# Teaching an Antibody to Hold a Lectin Surface, One Replacement at a Time

A phenylalanine on the target's surface is the most distinctive feature of this site: a greasy aromatic ring with charged and polar residues around it. It belongs to a C-type lectin domain-containing protein from the nematode *Panagrolaimus*, and the binder is an antibody Fv made of two chains, VH and VL. Every structure and every outcome below was computed; nobody has measured whether any of these designs binds.

Target sequence: MFIQLFVLFYSALFVLSSNTCPSESFSWQNYCLFFNSTALDFSSAQFSCREIQGNLVSIHDAFYNAILTENALKQFQQINNNSTDFWIGAKTVGWDDVWIWVDGTNLNYSDWRNGEPNTGMEKGAALSWIDGYWSAHNIYDSKPFVCELSKQLFAAAAITTSIKEPEEI

Starting design: VH: QVQLVQSGAELKKPGASVKLSCKASGYTSTRYSVSWVKQATGQGLEWIGEIYANTGRTYYNEKFKGRATLTADKSTSTAYMELRSLRSEDSAVYFCARRSIDTGEEIWGTGTTVTVSS VL: DIQMTQSPSSLSASVGDRVTITCKASDHIYNSLAWYQQKPGQAPRLLISGASYLQTGVPSRFSGSGTGKDYTLTISSLQPEDFATYYCQQGSGVSRTFGGGTKVEIK

Computed backbone of the complex, before any changes:
């Protein structure tokens, strides 16, 4: 009993120091990026990311934008032949067309296509894997999406799931 | 092994332009960015701008915007920086650095010395 | 523009010492921070990206930490080859900004 719990605890600590990501995700520095080809509306996409302890991606620099663009091209182009962009974690709130990241980080970087964002309520940002620019879309449109997960938070979530579901005989 | 070969030293008069090159030797993809960095003698590092070879997109330090132009030739794996309307304070070593979009690996050129004197 | 305040500007240390260098950003940079080493007459060398991600071939005595605005480079046991100038660089947003540098000198 105590030895098995102690081994599980040490195994969890070892996982916390791991740089690996689950299959179907892209490892980037201290993050795992999950490129989900299922087309969902913005809220459903964000909810899907929350179920794995992540958020729709927030983008704070041009190099990360390029990473997302290039990998989205690889992951989505063959599967989503009618689509050219995917949801990122920026949406409008309130009456003043204020944009926020859904993870609560400051929106200090943007890469809007010329003429974007168009005005209106209930808009989400999508990143094109064709040209790397952002455009604003109705949040009820269905698009593929990318979740951002911290490697540390992902490892912690895996420990919690293992603890909460013990073997019952 | 990829190496960055930068063009040779330049001696210029005030008001002239200079165009520096940065060539990756060996095989390269188009999935990279090239940053340009200035270092005057005895001074720190100053970022000038960055170009993304895969898209052709450029980003500039506001201080150099309007005087610096970054370009890239994907077929030759060569990035260029043109600096116009040169001043004596533009005398410096200019480095290029390439960063892989796939891996994040970064390599640096050895620098090009530009001297601006009347 | 995000300003980077790097401290100290210089320090003297002996081989085997633990060295700590700090950078403070004027705004949140979300771990978009790199640490560079530069020796006289050479190009900068990337040591750490993403605040804490050690580059291939960089000795494990180098480590980076921090979040938000406050970041630290640590050399756990200084070696003769580590006497150099160190720079942080933030890459958040559309521009990049270097700190002023820290010269690490032999005592």
């Amino acid at each position: 009993m105590f030895i098995q719990l102690f081994v599980l605890f040490y195994s969890a600590l070892f996982v916390l120091s791991s740089n690996t990501c689950p299959s179907e995700s892209f490892s980037w520095q201290n993050y795992c990026l999950f490129f989900n080809s299922t087309a969902l509306d913005f809220s459903s996409a964000q909810f899907s990311c929350r179920e794995i302890q992540g958020n729709l991606v927030s983008i704070h620099d041009a190099f990360y934008n390029a990473i997302l663009t290039e990998n989205a091209l690889k992951q989505f182009q063959q599967i989503n032949n009618n689509s050219t962009d995917f949801w990122i974690g920026a949406k409008t709130v309130g009456w003043d067309d204020v944009w926020i990241w859904v993870d609560g980080t400051n929106l200090n970087y943007s890469d809007w296509r010329n003429g974007e964002p168009n005005t209106g309520m209930e808009k989400g940002a999508a990143l094109s894997w064709i040209d790397g620019y952002w455009s604003a879309h109705n949040i009820y449109d269905s698009k593929p999406f990318v979740c951002e997960l911290s490697k540390q938070l992902f490892a912690a979530a895996a420990i919690t799931t293992s603890i909460k579901e013990p073997e019952e005989i | 092994q990829v190496q960055l070969v930068q063009s040779g030293a330049e001696l210029k008069k005030p008001g002239a332009s200079v165009k520096l090159s940065c060539k990756a030797s060996g095989y390269t993809s188009t999935r990279y960015s090239v940053s340009w960095v200035k270092q005057a003698t005895g001074q720190g590092l100053e970022w000038i701008g960055e170009i993304y070879a895969n898209t052709g997109r450029t980003y500039y330090n506001e201080k150099f915007k309007g005087r610096a132009t970054l370009t890239a030739d994907k077929s030759t794996s060569t990035a260029y920086m043109e600096l116009r309307s040169l001043r004596s304070e533009d005398s410096a070593v200019y480095f290029c650095a390439r960063r892989s979009i796939d891996t994040g690996e970064e390599i640096w050129g050895t620098g090009t010395t530009v001297t601006v004197s009347s | 523009d995000i300003q980077m305040t790097q401290s100290p500007s210089s320090l003297s240390a002996s081989v085997g010492d633990r060295v700590t260098i700090t950078c403070k950003a004027s705004d949140h940079i979300y771990n978009s921070l790199a640490w560079y080493q530069q020796k006289p007459g050479q190009a900068p060398r990337l040591l750490i990206s993403g605040a804490s991600y050690l580059q291939t071939g960089v000795p494990s005595r180098f480590s980076g930490s921090g979040t938000g605005k406050d970041y630290t480079l640590t050399i756990s046991s200084l070696q003769p080859e580590d006497f150099a100038t160190y720079y942080c660089q933030q890459g958040s947003g559309v521009s990049r900004t270097f700190g002023g540098g820290t010269k690490v000198e032999i005592k």

Residues are numbered sequentially along each chain. The phenylalanine is target F63. In the starting model, VH R99, S33 and Y52 packed against it. To one side, VH D102 formed a salt bridge with target K74, and VH N54 hydrogen-bonded to target E70. To the other, VH R57 formed a salt bridge with target D111. VL covered the neighboring loops, with S92 reaching target H60 and N108, Y53 lying on target Q29, and V94 resting on target Y109.

Each trial below altered the baseline, meaning the best-ranked design so far.

## 1. VH R99→K / VL N31→F

VH R99, in CDR-H3, packed on target F63. VL N31, in CDR-L1, made only slight contact with target Y31. With both replacements in place, the design ranked worse than the baseline, which stayed unchanged. Neither new side chain could be placed with confidence. Lysine keeps arginine's positive charge beside a nonpolar ring, which may not have helped, but the pair cannot be separated.

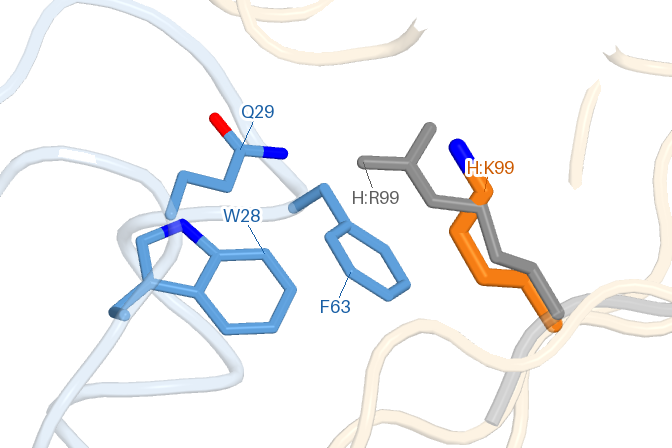
VH R99→K in orange over the old arginine in gray, laid onto the earlier design's pose, with target W28, Q29 and F63 in blue. In every panel, a dashed line is a polar contact in that particular model; the description keeps to bonds found in a majority of the models.

## 2. VL G93→F / VL V94→L

Both residues sit in CDR-L3. The backbone of G93 hydrogen-bonded to the backbone of target H60 and A62, while V94 packed on target Y109. The double replacement was predicted to be very harmful, and the baseline stood. The model gave no trustworthy placement for either residue. A bulky phenylalanine in place of glycine may have crowded this close backbone contact, though leucine could share the blame.

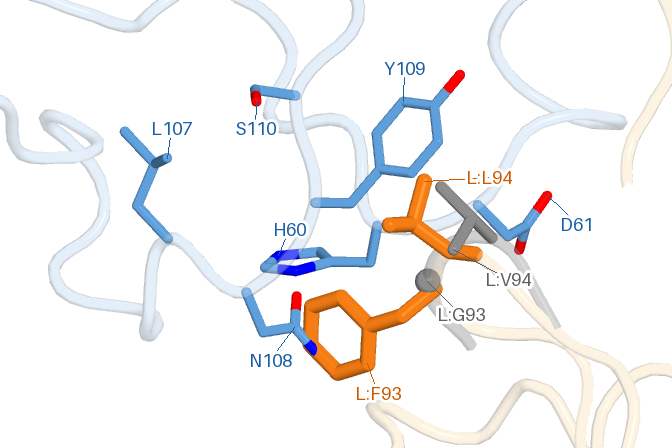
VL G93→F and V94→L laid onto the earlier design's pose, near target H60, D61, L107, N108, Y109 and S110.

## 3. VH R99→V

This trial returned to VH R99 and its packing on target F63, now with valine. Predicted affinity increased by a large margin, and V99 was carried into the baseline. Valine still packed on F63, although VH Y52 lost its contact with target A62. The likely reason is polarity: an uncharged, nonpolar side chain suits an aromatic ring better than a charged one does.

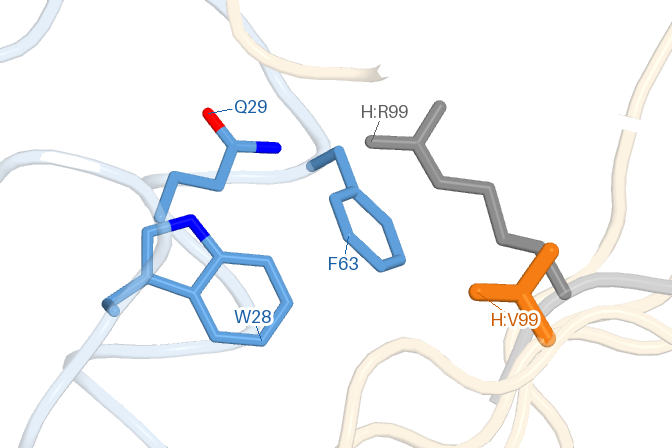
VH R99→V beside target W28, Q29 and F63.

## 4. VH N54→Y

VH N54, in CDR-H2, hydrogen-bonded to target E70. Tyrosine here was predicted to be harmless: the design ranked about level with the baseline, and N54 was kept. Y54 packed on target L73 instead. Elsewhere, VH R31 and the backbone of VH I101 each gained a hydrogen bond to target N71, while VL Y30 lost one to the backbone of target N106. Gains and losses may simply have balanced.

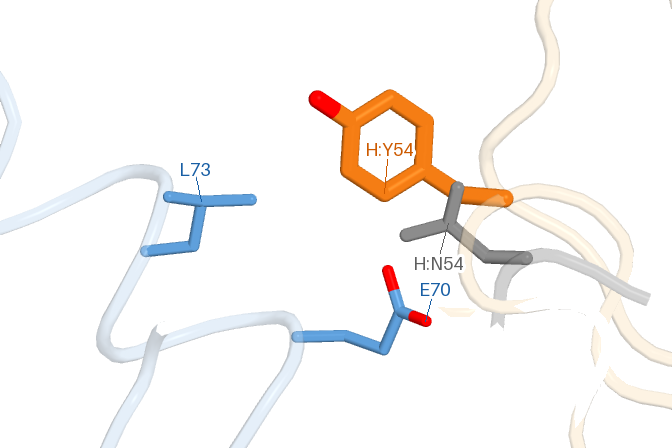
VH N54→Y near target E70 and L73.

## 5. VH V99→F

The baseline's V99 packed on target F63, and phenylalanine now took its place. The ranking barely moved, so V99 remained. F99 packed on target W28 rather than F63. Both side chains are nonpolar and both found an aromatic partner, which probably explains the similar result.

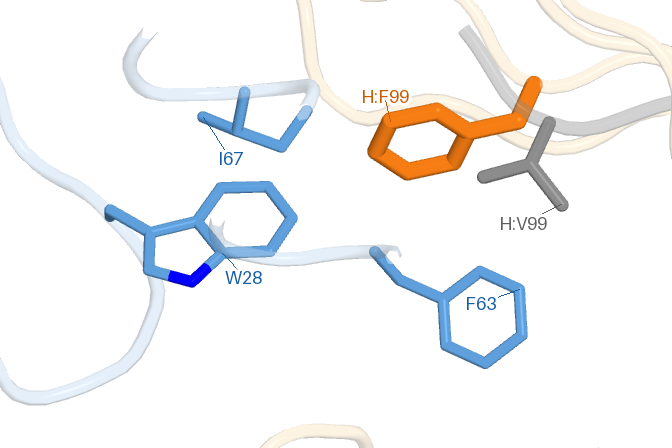
VH V99→F near target W28, F63 and I67.

## 6. VL Y53→R / VL R96→K

VL Y53, in CDR-L2, packed on target Q29. VL R96, in CDR-L3, only grazed target F63. Together these replacements ranked far worse, and neither was kept. Neither new residue had a reliable position in the model, so the contacts offer no explanation, and the trial cannot say which change did the damage.

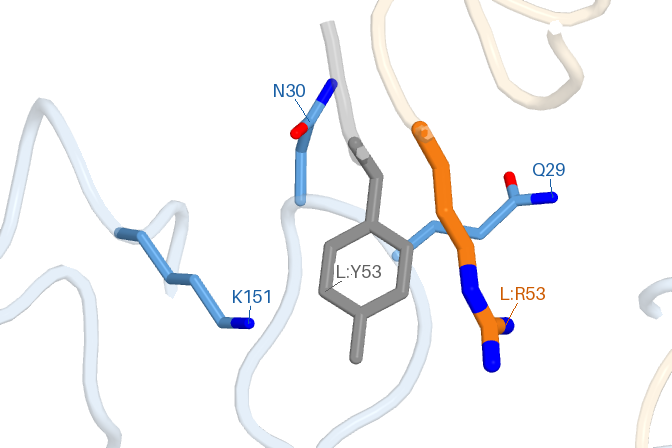
VL Y53→R near target Q29, N30 and K151.

## 7. VH Y59→F / VL V94→L

VH Y59, in CDR-H2, packed on target A62, and VL V94 again lay against target Y109. Predicted affinity decreased, and the baseline was retained. Yet F59 still packed on A62 and L94 still packed on Y109. The listed contacts do not account for the drop, nor do they show which replacement caused it.

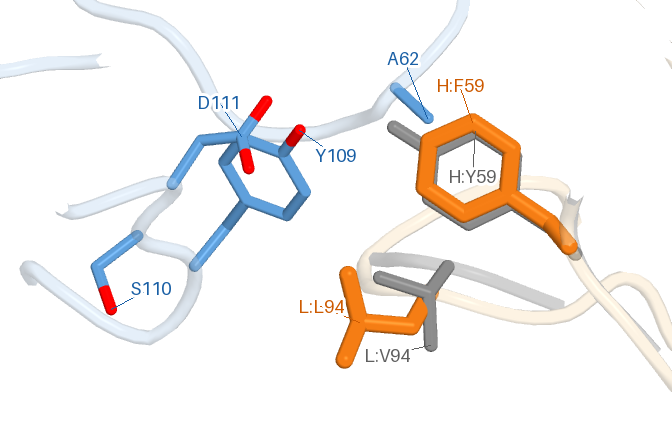
VH Y59→F and VL V94→L near target A62, Y109, S110 and D111.

## 8. VH G104→P

VH G104 lies in CDR-H3 and had only marginal contact with target W28. Proline at this position ranked far worse, so glycine stayed. No dependable pose emerged for P104. With so little contact to lose, the trouble probably lay in the loop itself, since proline is bulkier and far less flexible than glycine.

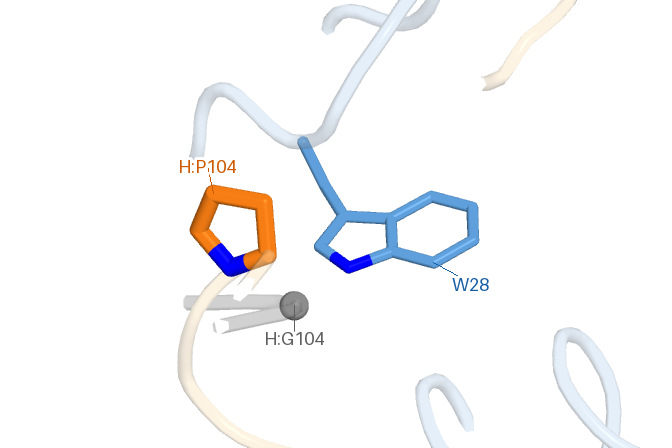
VH G104→P near target W28.

## 9. VL V94→E

V94 packed on target Y109, and here glutamate replaced it alone. The design ranked better, and E94 joined V99 in the baseline. E94 kept the packing on Y109. VH R57 gained a hydrogen bond to the backbone of target D131, while VL Y30 lost its bond to the backbone of target N106. The new R57 bond may have contributed, but the contacts give no firm explanation.

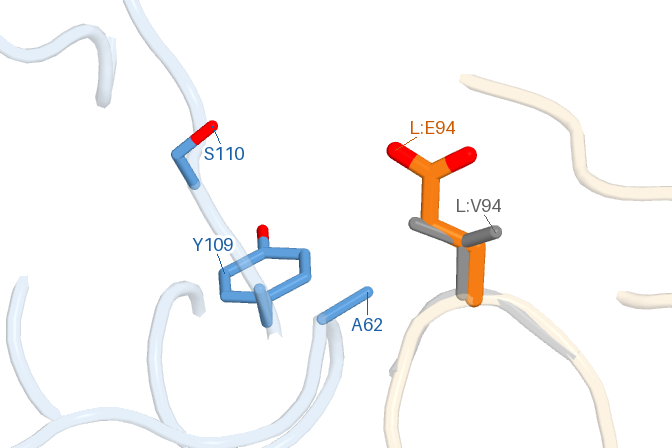
VL V94→E near target A62, Y109 and S110.

## 10. VH R31→K / VL G93→I

In the baseline, VH R31, in CDR-H1, formed a salt bridge with target E70 and hydrogen-bonded to its backbone, despite having the like-charged target K74 nearby. VL G93 still made its backbone bonds to target H60 and A62. The pair was predicted to be strongly harmful and was dropped. Neither K31 nor I93 was placed confidently. Isoleucine's bulk may have disturbed the glycine's close contact, but the lysine cannot be cleared.

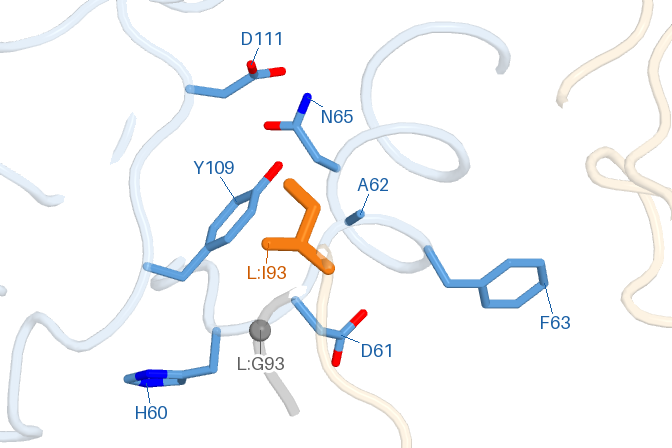
VL G93→I laid onto the earlier design's pose, near target H60, D61, A62, F63, N65, Y109 and D111.

## 11. VH R57→N

VH R57, in CDR-H2, had three roles: a salt bridge with target D111, a hydrogen bond to the backbone of target D131, and packing on target Y133. Asparagine sent the design far down the ranking, and R57 was kept. N57 retained only a faint touch on Y133. Being shorter and uncharged, asparagine cannot replace the salt bridge, which is the probable cause.

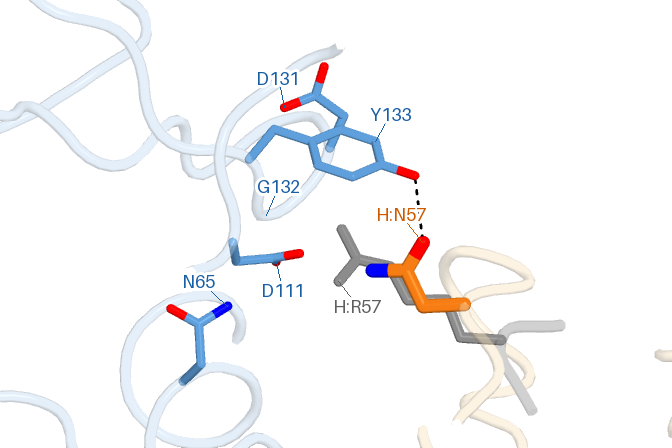
VH R57→N near target N65, D111, D131, G132 and Y133.

## 12. VL S32→N

VL S32, in CDR-L1, hydrogen-bonded to target D61. Asparagine left the ranking about the same, and serine stayed. N32 kept the bond to D61, as a polar side chain plausibly could. Around target F63 the contacts were reshuffled: VH W47, VH E50 and VL R96 now packed on it, while VH V99 no longer did and VH Y52 lost its bond to the F63 backbone. VH R31 also stopped packing on target E70.

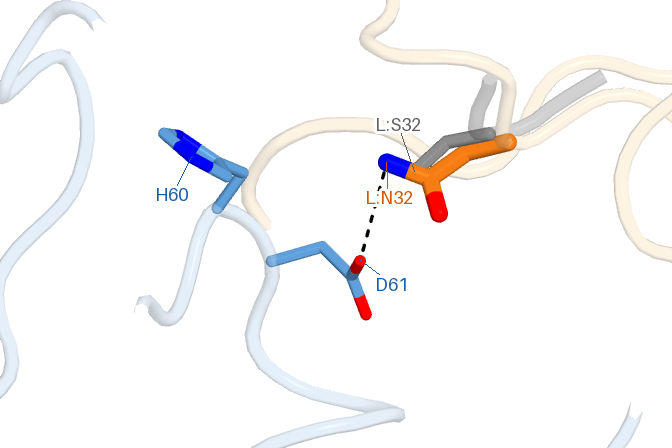
VL S32→N near target H60 and D61.

## 13. VL S52→N / VL E94→L

VL S52, in CDR-L2, hydrogen-bonded to target N30, and VL E94 packed on target Y109. This combination ranked worse, leaving the baseline as it was. N52 kept its bond, L94 kept its packing, and VL Y30 even regained a hydrogen bond to the backbone of target N106. The contacts therefore leave the decline unexplained. Losing glutamate's charge is one possibility, but S52→N came with it.

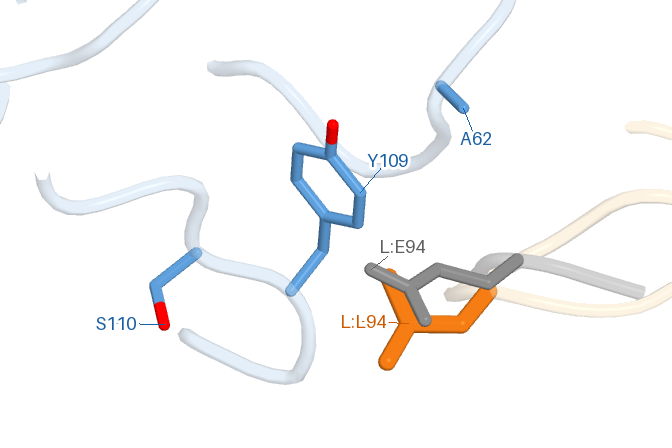
VL E94→L near target A62, Y109 and S110.

## 14. VL S92→A

VL S92, in CDR-L3, hydrogen-bonded to target N108 and to the backbone of target H60. Alanine was predicted to be very harmful, and serine was kept. The model had no secure placement for A92. Alanine lacks the hydroxyl group and cannot make either bond with its side chain, which likely explains much of the loss.

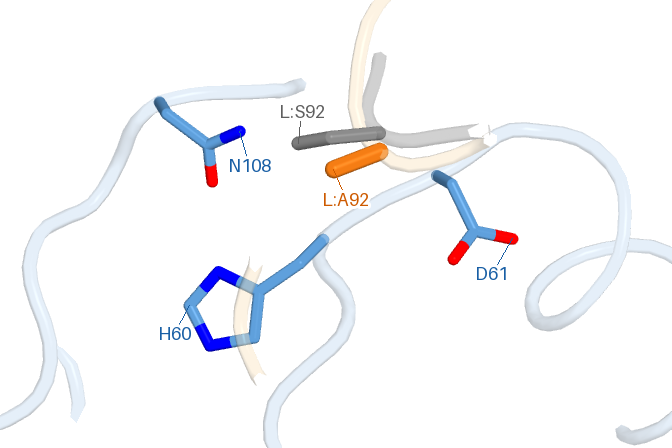
VL S92→A laid onto the earlier design's pose, near target H60, D61 and N108.

## 15. VL Y53→H

VL Y53 now packed on both target Q29 and N30. With histidine there, predicted affinity decreased sharply, and tyrosine stayed. H53 touched only Q29, and the binder settled into a shifted pose. VH R31 lost its bond to the backbone of target E70, and VH R57 lost its bond to the backbone of target D131. The broader shift probably mattered more than the local contact.

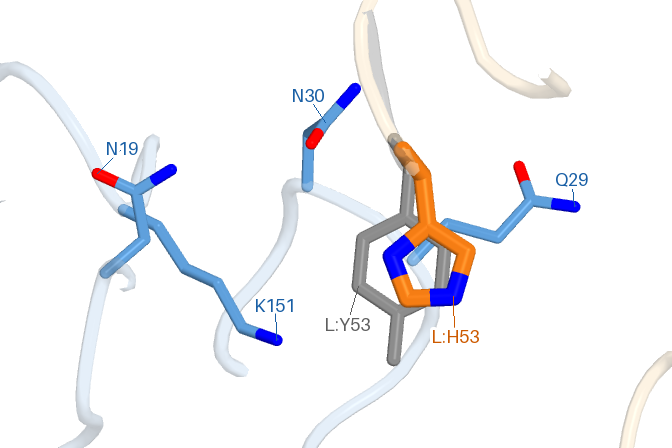
VL Y53→H near target N19, Q29, N30 and K151.

## 16. VH V99→L / VL Y53→T

VH V99 packed on target F63, and VL Y53 on target Q29 and N30. The two replacements together ranked better, so L99 and T53 both entered the baseline alongside E94. L99 packed on target W28. T53 packed on Q29 and hydrogen-bonded to the backbone of Q29 and N30. VH W47, E50 and Y59 now packed on F63, while VH Y52 lost its bond to the F63 backbone, VH R57 its bond to the D131 backbone, and VL Y30 its packing on target N106. Threonine's new polar contacts may have helped, but leucine's share is unknown.

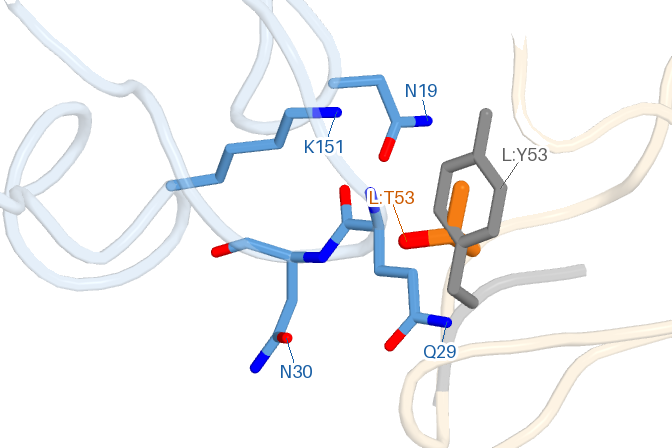
VL Y53→T near target N19, Q29, N30 and K151.

## 17. VH Y59→R / VH D102→G

VH Y59 packed on target A62 and F63, and VH D102, in CDR-H3, held its salt bridge with target K74. Replacing both ranked far worse, and neither change was kept. Neither residue could be positioned with confidence. Glycine has no side chain with which to form the salt bridge, a likely part of the loss, though arginine at 59 may have done equal harm.

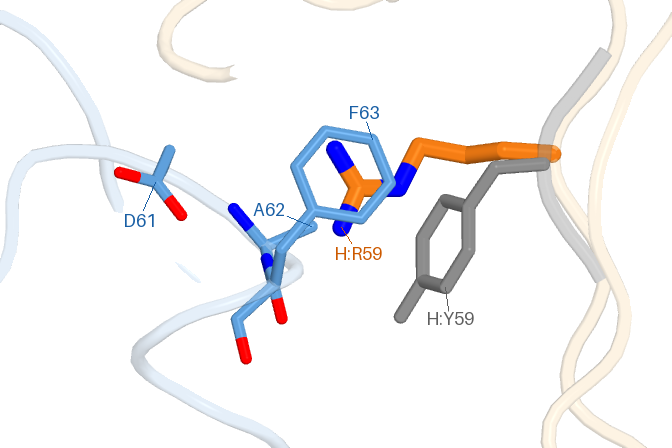
VH Y59→R laid onto the earlier design's pose, near target D61, A62 and F63.

## What this target wants from a binder

The best-ranked design was the baseline from trial 16, carrying VH R99→L, VL V94→E and VL Y53→T. It was predicted to bind far better than the starting design.

Final design: VH: QVQLVQSGAELKKPGASVKLSCKASGYTSTRYSVSWVKQATGQGLEWIGEIYANTGRTYYNEKFKGRATLTADKSTSTAYMELRSLRSEDSAVYFCARLSIDTGEEIWGTGTTVTVSS VL: DIQMTQSPSSLSASVGDRVTITCKASDHIYNSLAWYQQKPGQAPRLLISGASTLQTGVPSRFSGSGTGKDYTLTISSLQPEDFATYYCQQGSGESRTFGGGTKVEIK

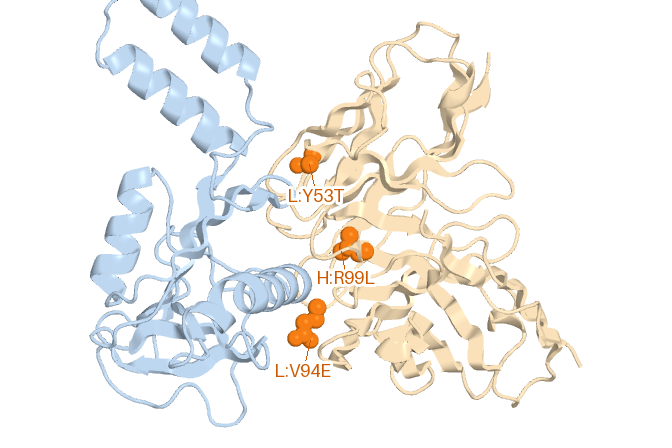
The whole final complex, with the target in pale blue, the binder in pale orange, and the side chains that differ from the start as orange spheres.

The predictions favor a nonpolar side chain at VH 99, facing target F63 and W28. Valine greatly outranked arginine, phenylalanine matched valine, and leucine appeared in the best design. Lysine ranked worse, though in company.

They favor keeping arginine at VH 57, opposite target D111, and serine at VL 92, beside target H60 and N108. Each failed badly when replaced alone. VH G104 is also best left alone, at least where proline is concerned.

At VL 94, against target Y109, glutamate outranked valine. Leucine was in a losing design all three times, but never by itself. At VL 53, near target Q29 and N30, histidine did great harm alone and arginine was part of a poor pair. Threonine looks promising, with the caveat that it arrived together with leucine at VH 99.

VH 54 and VL 32 appear tolerant: tyrosine and asparagine, respectively, changed little. Bulky residues at VL G93 are best avoided, as are the tested changes at VH R31, Y59 and D102. That advice is more tentative, because each was tried only in combination.

Overall, the predictions favor nonpolar packing around the aromatic patch, an intact positive charge facing D111, and small polar side chains where VL meets the target's loops.